The target is a carboxymuconolactone decarboxylase-like domain-containing protein from Myxococcia.

Target sequence: MNPDVRSMLTETQLGVLRGSYRRGVMHMIATKIVAAPYPPASGLVDFAAERFYNEAPPILTHADRERCLIALFASGRRPAFAMAVHVYWGLMEGLTVDEIAEIISLSALYAGLDVLTDNNRTLGDTLKFLAKTADAGGEAAQSQVVLPALVAAFRPSAG

Starting minibinder: MKLVTEFDVDGEVNGKPVRYHIEIFVDDDGNIEMIIFNVYDEEKKLVRRLTYKDGELTKKKIKN

The two are predicted to dock like this:
Amino acid sequence: MNPDVRSMLTETQLGVLRGSYRRGVMHMIATKIVAAPYPPASGLVDFAAERFYNEAPPILTHADRERCLIALFASGRRPAFAMAVHVYWGLMEGLTVDEIAEIISLSALYAGLDVLTDNNRTLGDTLKFLAKTADAGGEAAQSQVVLPALVAAFRPSAG
Amino acid sequence: MKLVTEFDVDGEVNGKPVRYHIEIFVDDDGNIEMIIFNVYDEEKKLVRRLTYKDGELTKKKIKN
């Protein structure tokens, strides 16, 4: 683990982002952006909203959901935007950078060195993006802007 | 560049409610090329436009 990762996003910057976080809109925005132009079946979207992205999910907390998703996306060669999105979302739901880095390291014990390198690069790049966004502040730091911009920044050219 | 998705979502600026209208544009390969964020106040007046393109988010001041 590169020790500089811990300093890429300060507590002050994280506080700005958390102060501008709108939990209630995240799932809808993510669904609109990730699924375009081929939206998923409405029944699947409704199920996910009810069970996992509801304001008060009945089983997994929002933080626990994000821990699971970060581990899932760290365990294979998944699109970088998926990891970046859930790093951001996890931080908004109370995870720490140290915790996220630990989850990535744990996943690498089972997924291999190439996966670790890619995921650590994505973590670092995500933290740098978020720091820049927090410094800009205002509308730029709101979830309604951050989430779409993050997807765009990390959704590579057709690969 | 083609508009493939647009939607509205509620927000808040300086303690006041706003409405975002978000427009997502893709290139010929389906990659996101540009995002426009139109921000409307409670009176449905456009007060801010942000554009994400080429890795940069820029603000445009709207004359009212």
């Amino acid at each position: 683990m590169n020790p500089d990762v811990r300093s890429m996003l300060t507590e002050t910057q994280l506080g700005v982002l958390r102060g501008s976080y709108r939990r209630g809109v995240m799932h809808m925005i993510a669904t609109k952006i990730v699924a375009a132009p081929y939206p998923p079946a409405s029944g699947l979207v409704d199920f996910a909203a009810e069970r996992f992205y509801n304001e008060a999910p009945p089983i997994l907390t929002h933080a626990d959901r994000e821990r699971c998703l970060i581990a899932l996306f760290a365990s294979g060669r998944r699109p970088a935007f998926a990891m970046a999105v859930h790093v951001y979302w996890g931080l908004m739901e109370g995870l720490t950078v140290d915790e996220i880095a630990e989850i990535i390291s744990l996943s690498a014990l089972y997924a291999g060195l190439d996966v670790l390198t890619d995921n650590n690069r994505t973590l670092g790049d995500t933290l740098k993006f978020l720091a820049k966004t927090a410094d800009a502040g205002g509308e730029a730091a709101q979830s309604q802007v951050v989430l779409p911009a993050l997807v765009a920044a990390f959704r590579p050219s057709a690969g | 560049m083609k508009l493939v998705t647009e939607f509205d979502v509620d927000g808040e600026v300086n303690g006041k409610p706003v409405r975002y209208h978000i427009e997502i544009f893709v290139d010929d390969d389906g990659n996101i090329e540009m995002i426009i964020f139109n921000v409307y106040d409670e009176e449905k007046k456009l007060v801010r436009r942000l554009t994400y393109k080429d890795g940069e988010l820029t603000k445009k001041k709207i004359k009212n």

All structures and effects described here are computed predictions, and none has been checked by experiment.

The first candidate combines Glu12Met, Val13Ala and Phe37Leu in the binder. On strand 1, Glu12 makes a backbone hydrogen bond to target Gln142 and Val13 rests against target Glu139; on strand 3, Phe37 covers target Val145 and Pro148. Predicted affinity decreases sharply, and the starting design stays. No reliable bound arrangement emerges, perhaps because the smaller side chains at 13 and 37 bury too little surface.

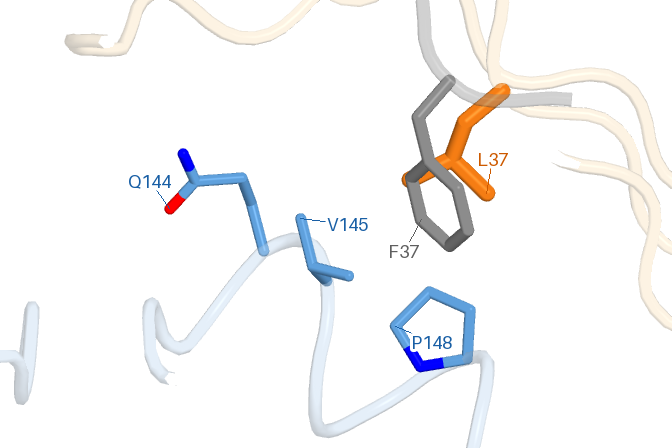
Phe37Leu, with the old side chain gray, the new one orange, and target Gln144, Val145 and Pro148 blue. Only one of the repeated predictions is pictured each time, with dashes for its possible hydrogen bonds; only those that persist from model to model count as bonds in the text.

Next, Phe37Trp enlarges that same ring, while Arg48Lys changes a strand 4 residue that forms a salt bridge with target Glu139. This candidate is expected to be a stronger binder and becomes the best design so far. Trp37 keeps the packing and adds a hydrogen bond to the backbone of target Gln144; Lys48 lies against Glu139 and preserves the bridge. The indole NH, a donor that phenylalanine lacks, plausibly helps, even though binder Val9 and Asp10 lose some contacts.

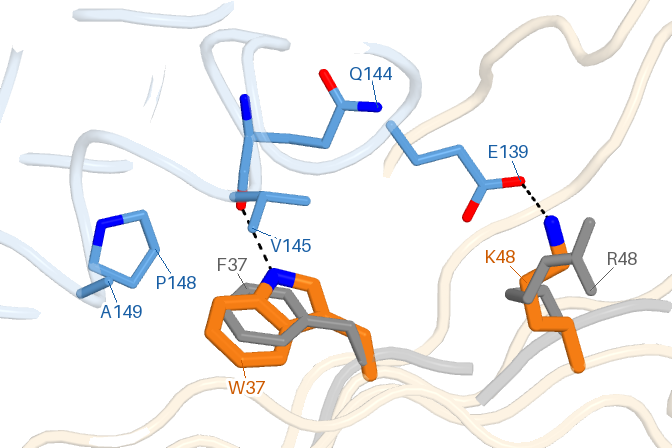
Phe37Trp and Arg48Lys beside target Glu139, Gln144, Val145 and Pro148.

Trp37Phe and Lys48Tyr then replace those partners of target Gln144 and Glu139. The candidate is predicted to bind more weakly and is dropped. Phe37 still packs but cannot make the hydrogen bond, and Tyr48 only grazes Glu139. Either loss could matter, and a salt bridge from binder Lys59 to Glu139 apparently does not compensate.

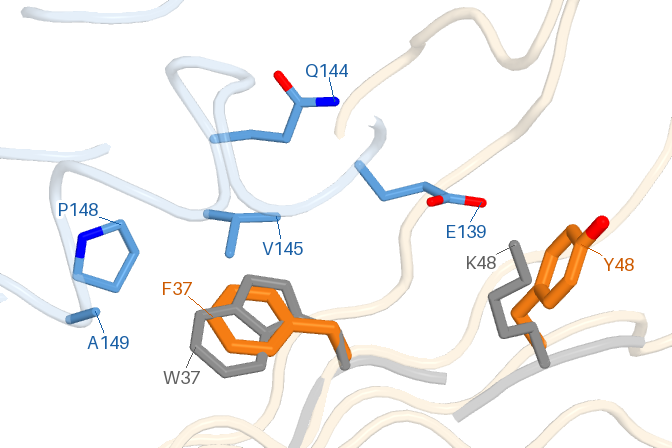
Trp37Phe and Lys48Tyr near target Glu139, Gln144 and Pro148.

Glu12Gln, Ile24Val and Lys48Arg come together. Glu12 now only brushes target Gln142, Ile24 on strand 2 meets target Ile33, and Lys48 pairs with target Glu139. Predicted affinity increases, so all three join Trp37 in the best design so far. Gln12 restores the backbone hydrogen bond to Gln142, Arg48 keeps the salt bridge, and Val24 scarcely reaches Ile33. A better seated strand 1 may contribute, but no substitution can be credited alone.

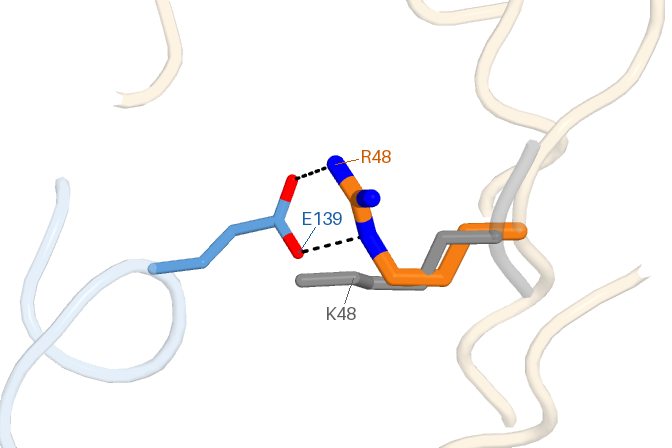
Lys48Arg opposite target Glu139.

Val9Arg and Gly11Arg alter strand 1, where Val9 sits against target Val25 and Ile29, and Gly11 lightly touches target Arg22. The candidate is expected to be a much weaker binder and is set aside. It has no convincing modelled complex, probably because one charge lands on a hydrophobic helix face and the other near a like charge.

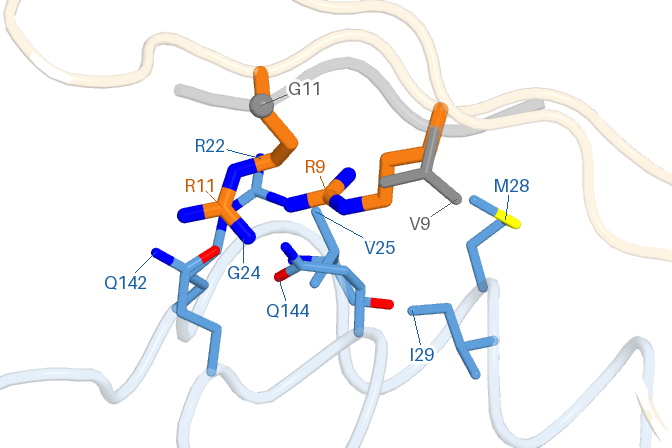
Val9Arg and Gly11Arg, overlaid on the earlier design's pose, with target Arg22, Val25 and Ile29.

Val9Trp changes the same contact with target Val25 and Ile29, alongside Arg48Lys at the bridge to target Glu139. Predicted affinity falls steeply, and neither is kept. The binder's placement becomes uncertain. Since lysine has already served at 48, the bulk of Trp9 is the likelier cause.

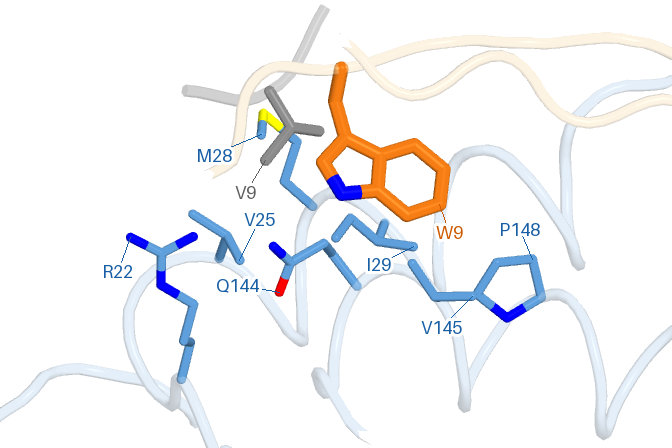
Val9Trp among target Val25, Met28, Ile29 and Gln144.

Trp37Leu and Tyr52Gln replace the indole on target Gln144, Val145 and Pro148, and a strand 4 ring on target Ala149 and Ala152. The candidate is predicted to bind far more weakly and is discarded. No dependable complex results. The target's small side chains here probably need broad rings to cover them.

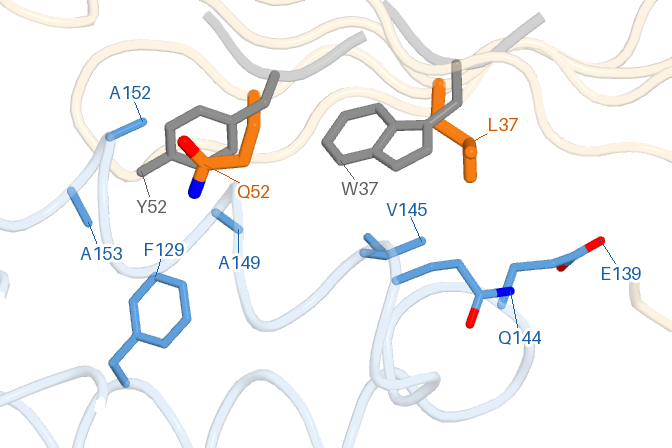
Trp37Leu and Tyr52Gln along target Gln144, Val145, Ala149 and Ala152.

Phe7Trp and Gly11Trp return to strand 1. Phe7 nestles among target Met28, Ile29, Lys32 and Ile33, while Gly11 skims target Arg22. Predicted affinity decreases greatly, leaving the best design so far unchanged. Trp7 trades Ile33 for target Pro148, Trp11 spreads over target Arg22, Gln142 and Gln144, and binder Gln12 loses its backbone hydrogen bond. The large rings may make their new contacts at the cost of displacing the strand.

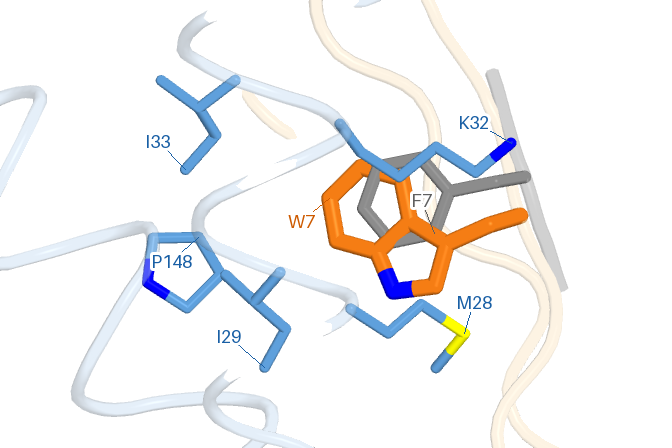
Phe7Trp with target Met28, Ile29, Lys32, Ile33 and Pro148.

Another candidate carries Asp27Glu, Arg48Ser and Leu57Met. Asp27, in a loop, hardly touches target Ser157; Arg48 bridges to target Glu139; and Leu57 on strand 5 contacts target Ala140 and Val145. It is expected to be a weaker binder and is not retained. Glu27 finds no stable partner, Ser48 hydrogen bonds to Glu139, and Met57 makes only glancing contacts. Losing the charge pair, the leucine's packing or both could explain this.

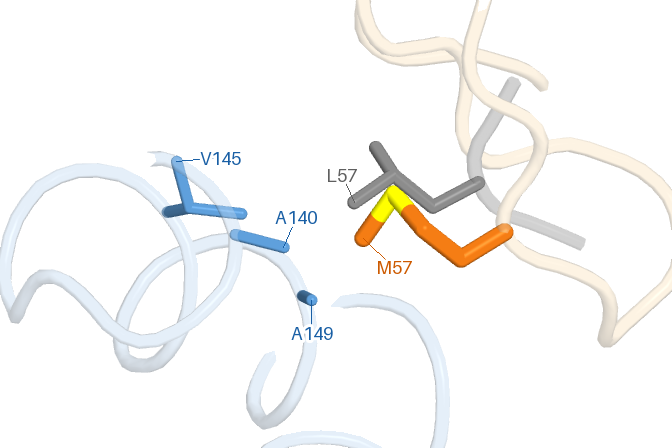
Leu57Met near target Ala140, Val145 and Ala149.

Phe7Tyr, Ile22Tyr and Glu56Gln alter the ring beside target Ile29 and Ile33, a faint strand 2 contact with target Gln144, and a strand 5 salt bridge to target Lys132. Predicted affinity drops markedly, and none is carried forward. With no trustworthy bound structure, a buried hydroxyl, crowding at 22 and the lost charge all remain possible causes.

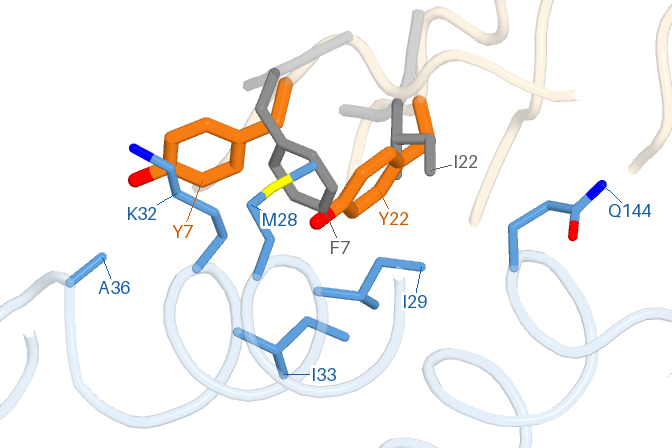
Phe7Tyr and Ile22Tyr with target Ile29, Lys32, Ile33 and Gln144.

Phe7Asn replaces that ring again, now with Ile32Gln and Ile35Trp. Binder Ile32 reaches from a loop to target Ala152 and Arg155, and Ile35 on strand 3 leans on target Pro148. The candidate is predicted to bind much more weakly and is dropped. Its docking is unresolved; making two hydrophobic contacts polar while enlarging another probably spoils the fit.

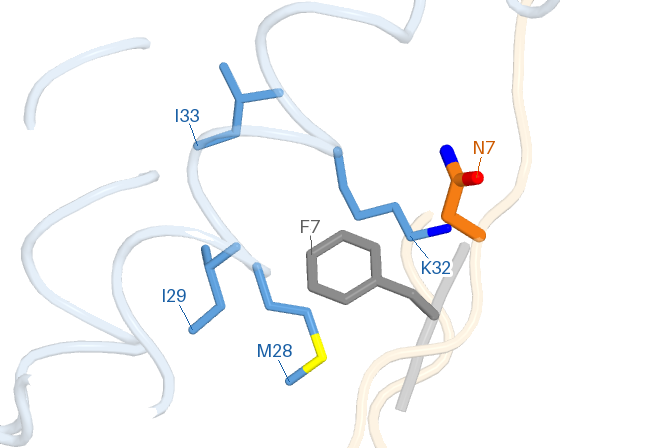
Phe7Asn facing target Met28, Ile29, Lys32 and Ile33.

Val9Met and Tyr52Pro change the valine on target Val25 and Ile29 and the ring on target Ala149 and Ala152. A far weaker binder is expected, so both are left behind. No clear binding mode appears. Proline removes the ring and a backbone NH, which may disrupt strand 4, and methionine may be too long for position 9.

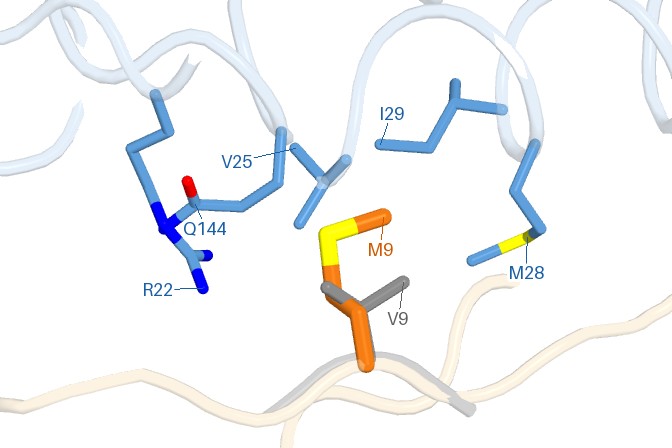
Val9Met, superimposed on the earlier design's pose, with target Val25, Met28 and Ile29.

Gly11Glu, Leu50Tyr and Tyr52Phe follow. Gly11 lies at the edge of target Arg22, Leu50 on strand 4 contacts target Glu139 and Val145, and Tyr52 covers the two target alanines. Predicted affinity decreases sharply, and the candidate is set aside. The binder cannot be placed with confidence. Crowding by Tyr50 or loss of glycine's flexibility is plausible, but the contacts cannot settle it.

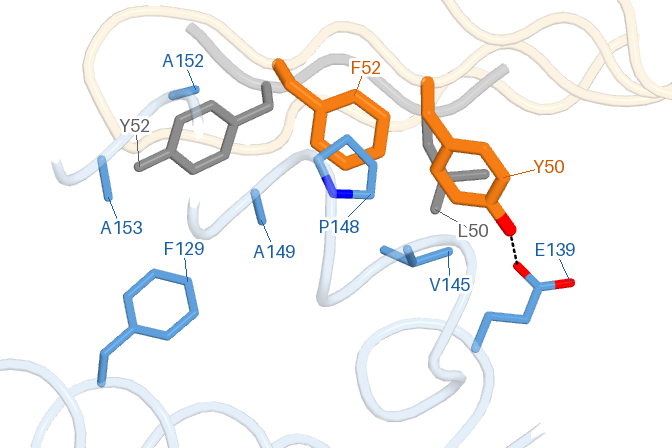
Leu50Tyr and Tyr52Phe beside target Glu139, Val145, Ala149 and Ala152.

Gln12Glu, Tyr20Phe and Trp37Phe all involve hydrogen bonding residues: Gln12 bonds to target Gln142, Tyr20 on strand 2 to target Glu139 and Gln144, and Trp37 to the Gln144 backbone. The candidate is predicted to bind far more weakly and is not kept. Glu12 retains the backbone bond and both phenylalanines still pack, which points to the missing hydroxyl, indole NH or both.

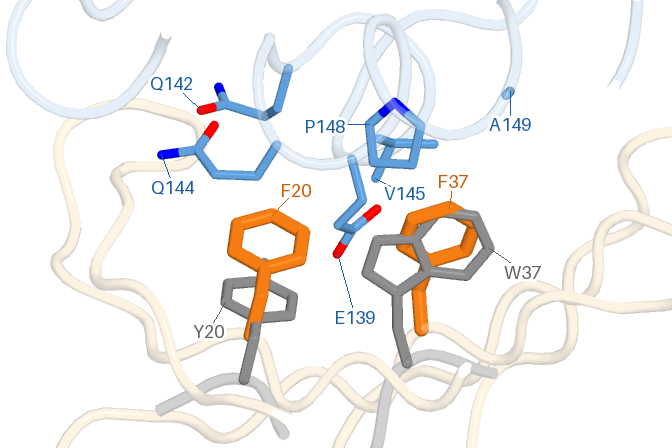
Tyr20Phe and Trp37Phe around target Glu139, Gln142, Gln144 and Val145.

Val4Gly, Gln12Phe and Tyr20Ile change a strand 1 contact with target Ala36 and those same partners of target Gln142, Glu139 and Gln144. Predicted affinity decreases, and the best design so far stands. Gly4 has no lasting contact, Phe12 keeps the backbone bond, and Ile20 touches Gln144 without hydrogen bonding. The losses at 4 and 20 are the likelier explanation.

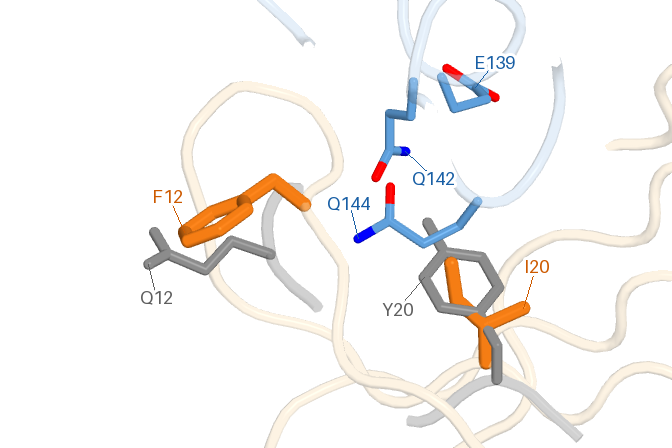
Gln12Phe and Tyr20Ile near target Glu139, Gln142 and Gln144.

Val13Lys alters a marginal contact with target Glu139, and Trp37Phe replaces the indole bonded to target Gln144. This candidate is expected to be a much weaker binder and is discarded. Lys13 forms no salt bridge, Phe37 packs without the hydrogen bond, and binder Leu50 loses target Val145. Suspicion again falls on removing the indole, although Lys13 may contribute.

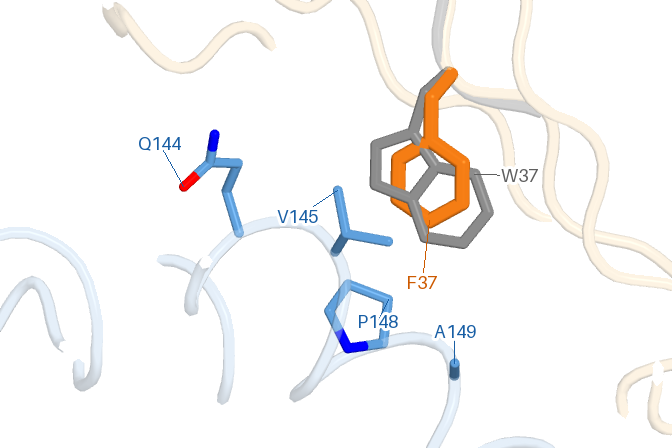
Trp37Phe against target Gln144, Val145, Pro148 and Ala149.

The best design overall is the fourth candidate, carrying Glu12Gln, Ile24Val and Phe37Trp, with Arg48 restored. Its interface is confidently modelled, and it is predicted to bind far more tightly than the starting design.

Final sequence: MKLVTEFDVDGQVNGKPVRYHIEVFVDDDGNIEMIIWNVYDEEKKLVRRLTYKDGELTKKKIKN

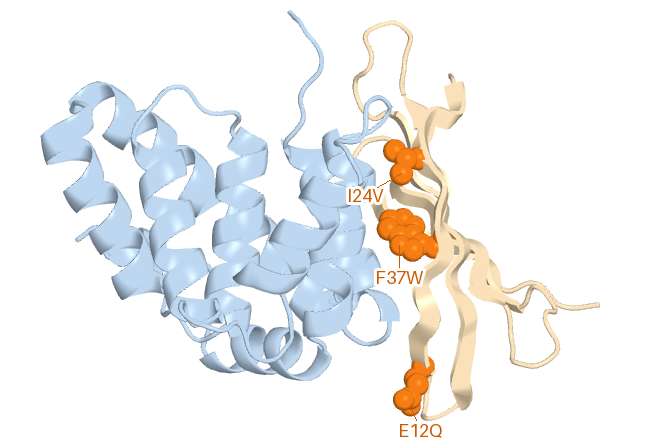
The final complex, with the target pale blue, the binder pale orange, and side chains that differ from the start as orange spheres.

The predictions favor a binder whose strands lay closely fitted hydrophobic side chains across two helical patches. On the target patch from Val25 to Ile33, that means binder Phe7 and a compact Val9; every candidate with a larger or more polar residue at either position has much lower predicted affinity. On the target patch from Gln144 to Ala152, it means binder Ile32, Ile35, Leu50, Tyr52 and Leu57, together with Trp37, which both packs and donates a hydrogen bond.

Around this core, the predictions favor binder Tyr20 for its hydrogen bonds, Arg48 opposite target Glu139, and Glu56 opposite target Lys132. Binder position 12 makes its backbone bond with several different side chains, while Gly11 appears best left small. Because the substitutions always come in groups, these preferences are inferences, but they argue against crowding strand 1, putting charge on the hydrophobic patches, placing proline in a strand, or exchanging a hydrogen bonding aromatic for a residue that only packs.